Biochemist: The target is a DUF2188 domain-containing protein from Paracoccus.

Target sequence: MADKDRELIIEVCASGTEPAEWLVSGPKYEGEEITGGDVIRSTREAAIDEARHRATWVKKQPVRIEVAAGDGHDAEEWVEDTASS

Starting minibinder: SLAKDRMKALVRREIDGHPDAVFTVIARENGSPFSPQEVRDLYYEQLDENEDLVEKYGKKAEANPDAEREFIDKVLDTIHDEVDDILEALS

Structural biologist: The structures are computed, and every effect on binding is inferred from those models rather than measured.

Biochemist: Binder Ala21, in helix 2, rests against target Tyr29. What does A21Y do?

Structural biologist: Predicted binding is weaker, and the binder has no reliable placement. A large ring may not fit where a methyl group sat.

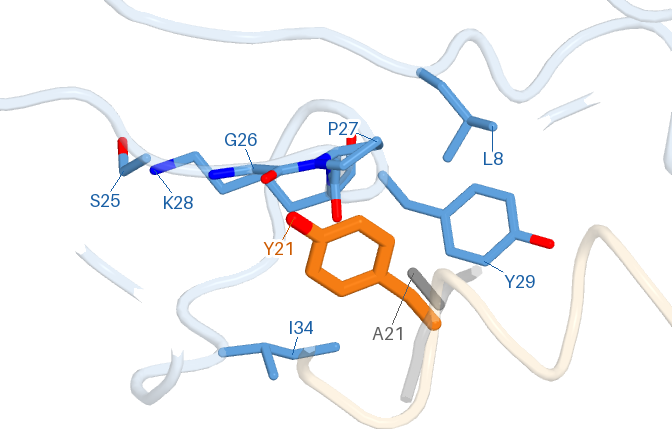
A21Y overlaid on the earlier pose near target Pro27 and Tyr29, with the old side chain gray, the new one orange and target residues blue. Each close-up shows one of several predicted models, with close polar atoms joined by dashes; the discussion ignores those that don't recur across predictions.

Biochemist: What about P19I, V25R and R28M together? Loop residue Pro19 touches target Gly26, Pro27 and Trp57; Val25 touches target Leu8 and Tyr29; Arg28 hydrogen-bonds to that tyrosine.

Structural biologist: Predicted affinity falls, with no dependable pose. Putting a charge against nonpolar groups could be costly, but no single edit can be blamed.

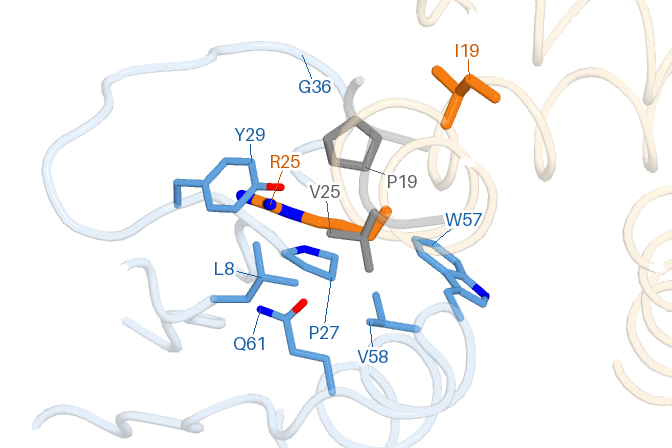
V25R and P19I overlaid on the earlier pose, with target Leu8, Pro27, Tyr29 and Trp57.

Biochemist: Binder Glu29, in helix 2, lies against target Lys60. And E29V?

Structural biologist: Predicted binding hardly changes. Valine only grazes target Tyr29, Lys60 and Gln61, while binder Arg28 trades its hydrogen bond for a salt bridge to target Glu32. Gains and losses may cancel, and the starting design stays.

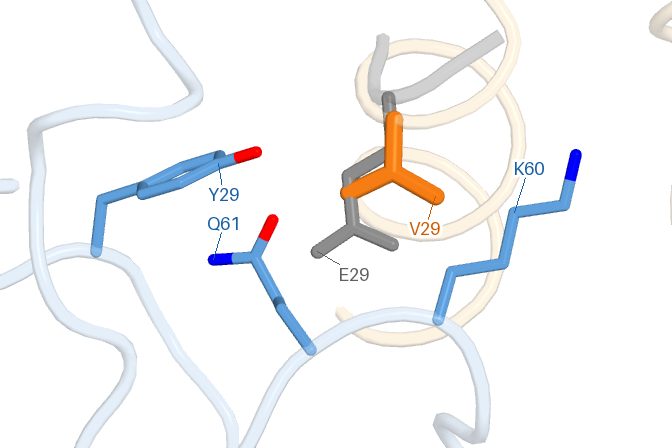
E29V with the old binder overlaid on the new pose, near target Tyr29, Lys60 and Gln61.

Biochemist: Binder Asp84, in helix 5, has no lasting target contact. Does D84S matter?

Structural biologist: Predicted affinity rises, making this the running best. Serine has no lasting contact either, so the contacts offer no explanation.

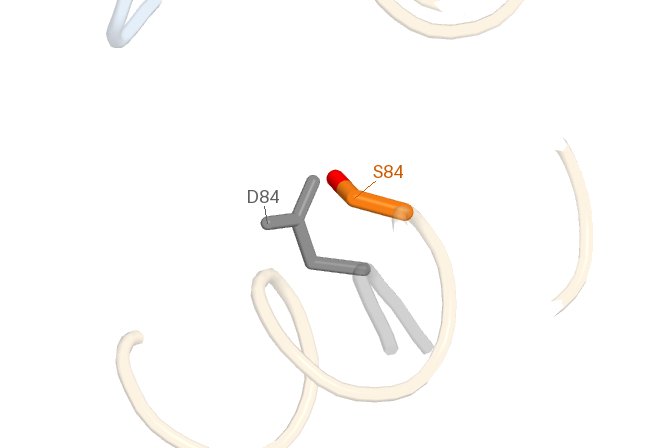
D84S, with no target residue near enough to draw.

Biochemist: Leu76, on the same helix, also lacks a steady partner. How does L76V fare?

Structural biologist: The predicted effect is neutral. Valine likewise stays clear of the target, and the edit is set aside.

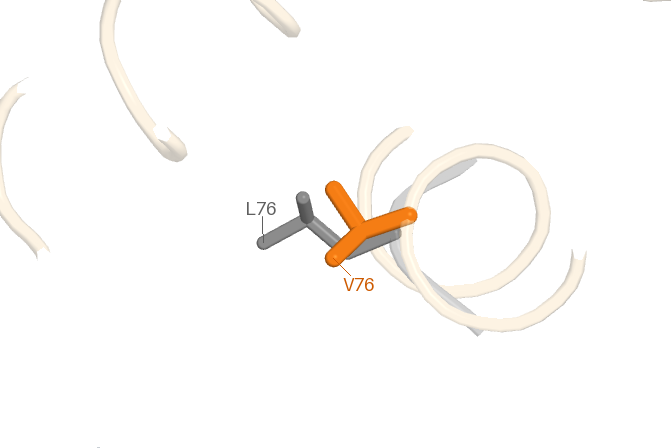
L76V, with no target residue close enough to show.

Biochemist: Asp73, also in helix 5, just brushes target His53. What follows from D73T?

Structural biologist: It is predicted to stabilize the complex and joins the running best. Threonine still only brushes His53, but binder Arg69 gains a salt bridge to target Asp49. Removing a nearby negative charge may free that arginine.

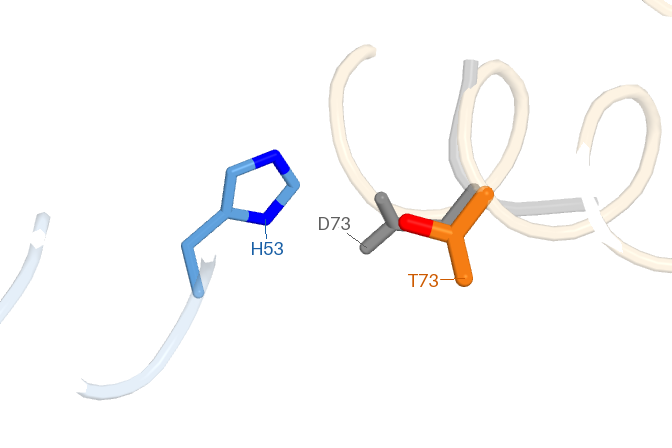
D73T beside target His53.

Biochemist: Now E29Q, T73Y and L76V together. On the target, Glu29 meets Lys60, Thr73 skims His53 and Leu76 now skims Trp57.

Structural biologist: Predicted binding is stronger, and all three are carried forward. The binder shifts. Gln29 hydrogen-bonds to the target's Val58 backbone and Gln61, Tyr73 hydrogen-bonds to His53 and Trp57, and Val76 settles against Trp57. Binder His18 also gains contacts with the target helix as Glu14 loses some. The added hydrogen bonds plausibly help, but the credit belongs to the combination.

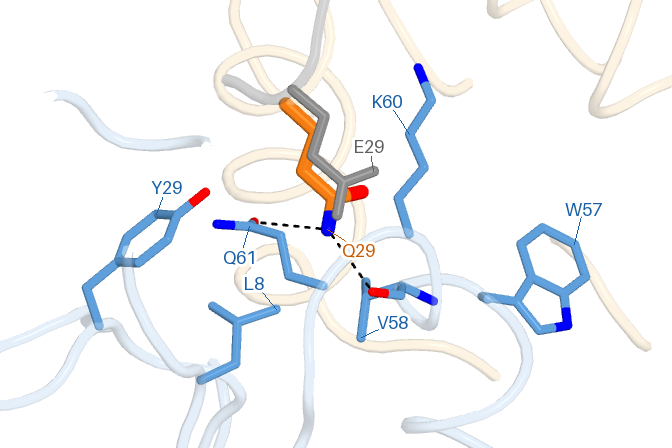
E29Q with the old binder overlaid on the new pose, near target Val58, Lys60 and Gln61.

Biochemist: Binder Glu14, in helix 1, hydrogen-bonds to target His53. What happens with E14V?

Structural biologist: The predicted effect is negative. Valine makes only glancing contact with target His53 and Trp57, probably lacking both the reach and the polar tip needed here.

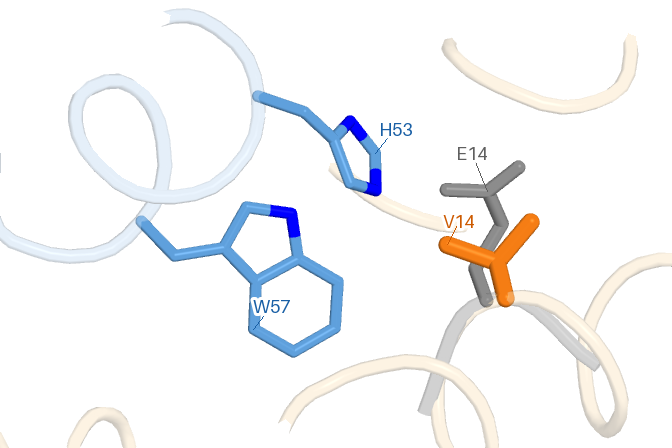
E14V near target His53 and Trp57.

Biochemist: Consider F23L, V25L and N30V. Binder Phe23 leans on target Trp57, Val25 sits against Leu8, Pro27 and Val58, and Asn30 hydrogen-bonds to Lys60.

Structural biologist: Predicted affinity falls sharply, and the pose moves. Leu23 loses Trp57, Leu25 touches target Leu8 and Tyr29, and Val30 meets Lys60 without a hydrogen bond. Binder His18 and Pro19 also leave target Arg54. Any of these losses could contribute.

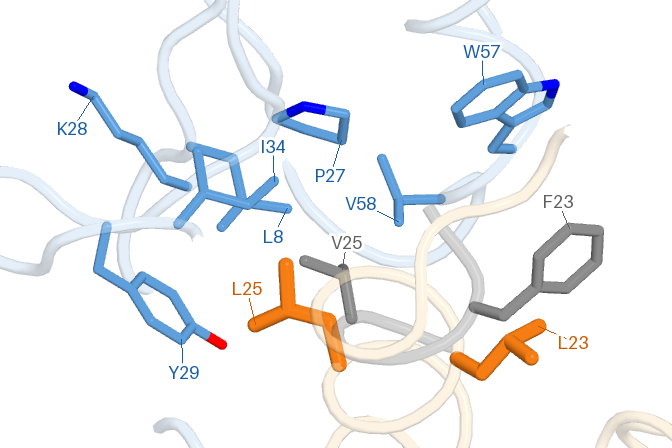
V25L and F23L near target Leu8, Pro27, Tyr29 and Trp57.

Biochemist: Binder Tyr43, in helix 3, presses against target Trp57. And Y43P?

Structural biologist: It is predicted to destabilize the complex greatly, leaving no trustworthy pose. Proline removes the aromatic ring and probably disrupts the helix too.

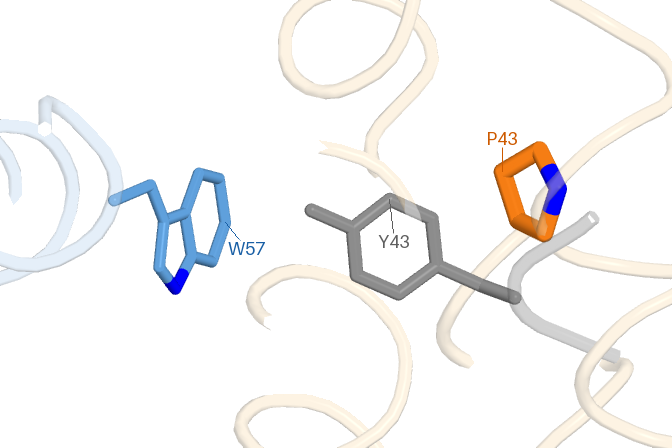
Y43P beside target Trp57.

Biochemist: Ile15, in binder helix 1, has only a faint contact with target Trp57. What does I15A give?

Structural biologist: Much weaker predicted binding, with the binder's placement uncertain. So faint a contact hardly explains that; isoleucine may support the binder's own fold.

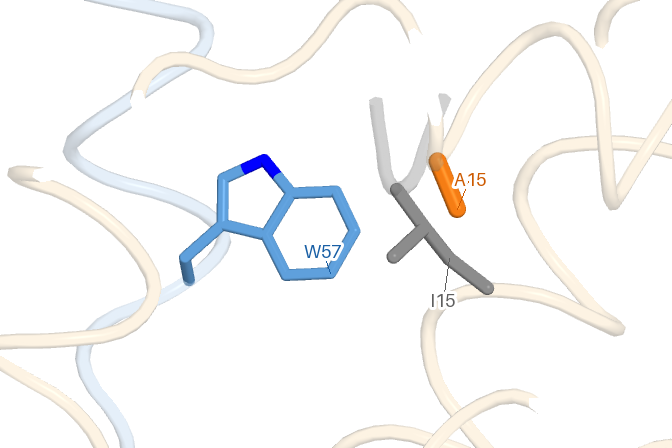
I15A near target Trp57.

Biochemist: The binder's loop residue His18 touches target His53, Arg54 and Trp57, hydrogen-bonding to the tryptophan. How about H18A?

Structural biologist: Predicted affinity stays about level, so the running best stands. Alanine keeps only the packing against Trp57, but binder Val22 gains contact with Trp57 and Tyr73 with His53, perhaps compensating.

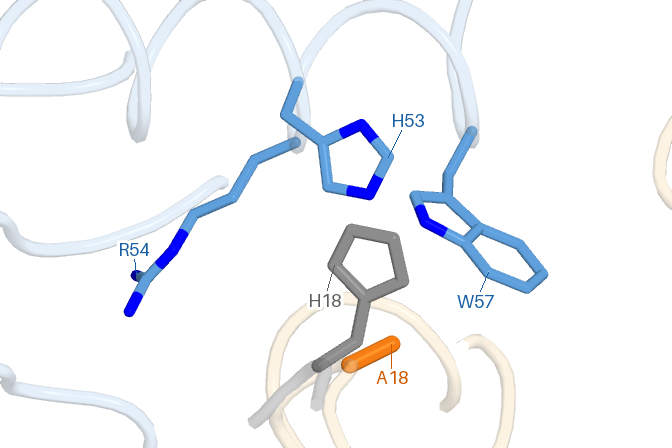
H18A with target His53, Arg54 and Trp57.

Biochemist: Binder Tyr73 hydrogen-bonds to target His53 and Trp57. What comes of Y73L?

Structural biologist: Predicted binding weakens. Leucine holds no steady target contact, and a purely nonpolar side chain may suit this spot poorly.

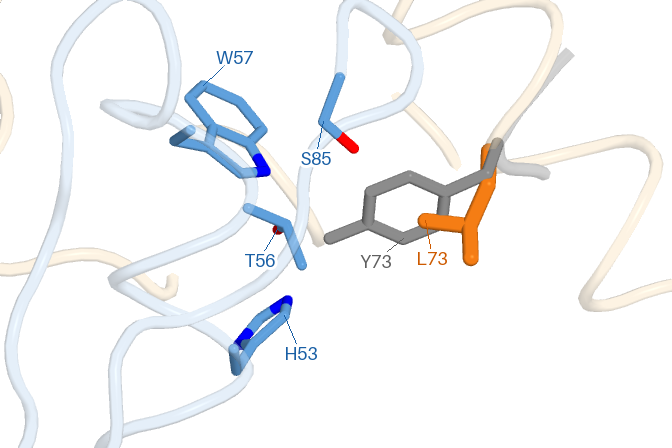
Y73L near target His53, Thr56 and Trp57.

Biochemist: Binder Arg28, in helix 2, forms salt bridges with target Asp3 and Glu32, touches Tyr29 and lies near the like-charged Arg6. And R28V?

Structural biologist: Predicted affinity drops. Valine keeps the Tyr29 contact but neither salt bridge, suggesting that those attractions outweigh the repulsion from Arg6.

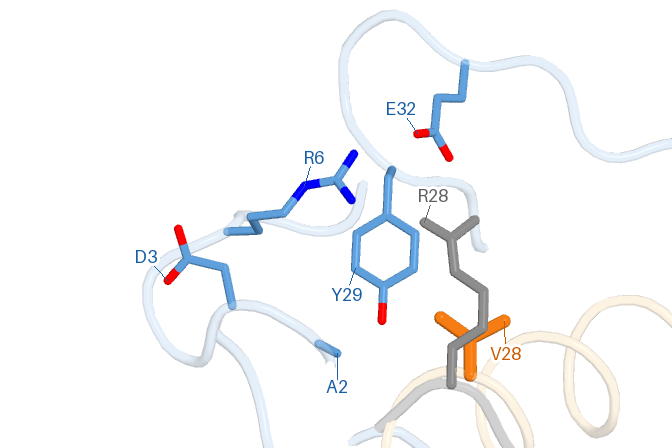
R28V with target Asp3, Arg6, Tyr29 and Glu32.

Biochemist: Back at binder Tyr73, with its bonds to target His53 and Trp57, what does Y73K do?

Structural biologist: Predicted binding is essentially unchanged, and tyrosine stays. Lysine loses both bonds and sits near the target's positive Lys59, so the contacts don't explain the tolerance. Those bonds seem dispensable, which means their loss alone cannot account for leucine's result.

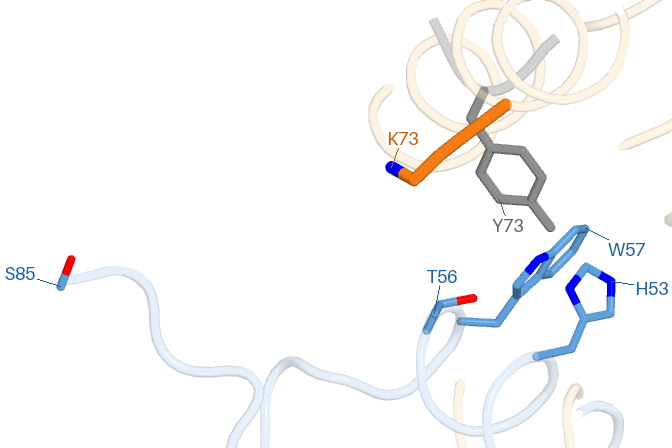
Y73K near target His53, Thr56 and Trp57.

Biochemist: Y43F removes the hydroxyl from the binder ring that lies against target Trp57. What is the outcome?

Structural biologist: The predicted effect is positive, and this becomes the running best. Phenylalanine keeps the packing, and binder His80 gains a hydrogen bond to the Trp57 backbone, though Asp20 loses a backbone bond to target Gly36. The site seems to favor a ring without the polar group.

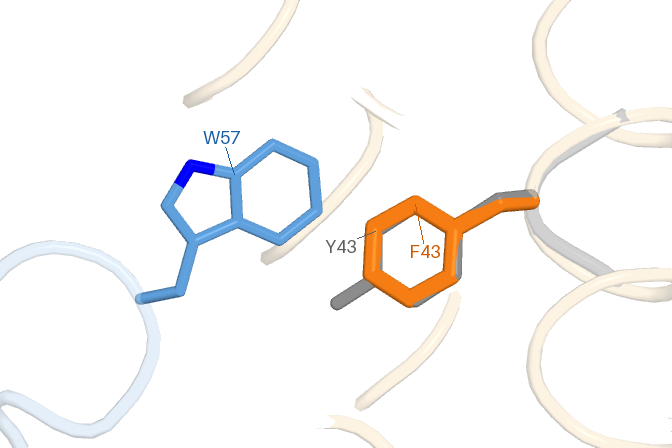
Y43F against target Trp57.

Biochemist: E14D shortens the binder side chain that hydrogen-bonds to target His53. How does it fare?

Structural biologist: Predicted binding is far weaker. Aspartate still bonds to His53, but binder Tyr73 loses its bond to Trp57, a small change for so large an effect. Taken with valine, this suggests that glutamate's length matters.

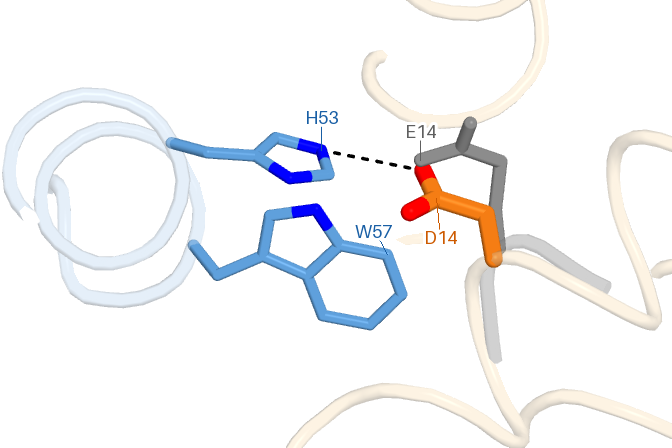
E14D near target His53 and Trp57.

Biochemist: And F43L, where binder Phe43 lies against target Trp57?

Structural biologist: Predicted affinity falls steeply. Leucine loses the tryptophan and the binder shifts, bringing its Glu14 near target Glu50 and its Arg69 near target Arg41, both like-charge pairs. Hydrophobicity alone appears insufficient; the flat ring probably holds the pose.

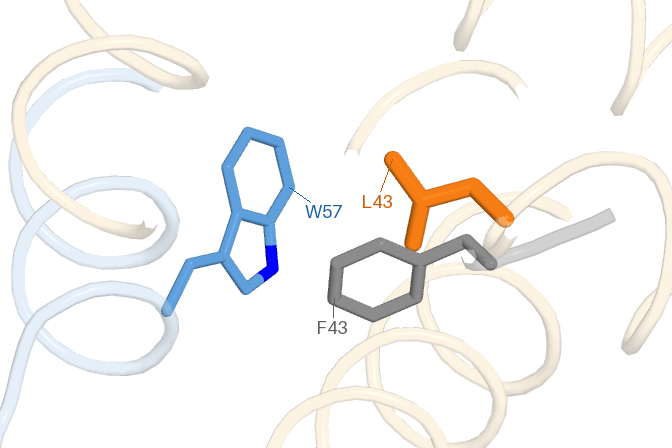
F43L near target Trp57.

Biochemist: Which design is best overall?

Structural biologist: The one carrying E29Q, Y43F, D73Y, L76V and D84S relative to the start. Its predicted binding is far stronger, and its interface is modelled with confidence.

Final sequence: SLAKDRMKALVRREIDGHPDAVFTVIARQNGSPFSPQEVRDLFYEQLDENEDLVEKYGKKAEANPDAEREFIYKVVDTIHDEVSDILEALS

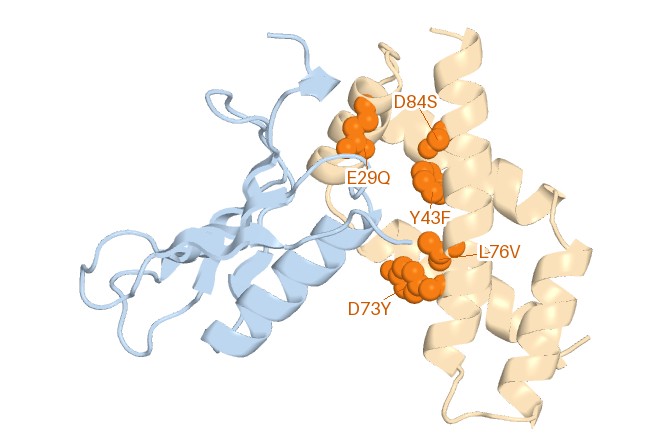
The final complex, with the target pale blue, the binder pale orange and side chains that differ from the start as orange spheres.

Biochemist: So what does this target want from a binder?

Structural biologist: The predictions favor surrounding target Trp57, here with binder His18, Phe23, Phe43, Tyr73, Val76 and His80. Position 43 does best with phenylalanine, while 18 tolerates alanine and 73 accepts lysine. Along helix 2, compact Ala21, Val22 and Val25 cover the patch around target Leu8, Gly26, Pro27 and Val58.

Around that core, the models favor glutamate at binder position 14 for target His53 and arginine at 28 for Asp3 and Glu32. Binder Gln29 and Asn30 supply hydrogen bonds to the target's Val58 to Gln61 loop, though neither is tested alone. They disfavor bulk at 21, proline or leucine at 43, leucine at 73, aspartate at 73 or 84, and shortening Glu14, Ile15 or Arg28.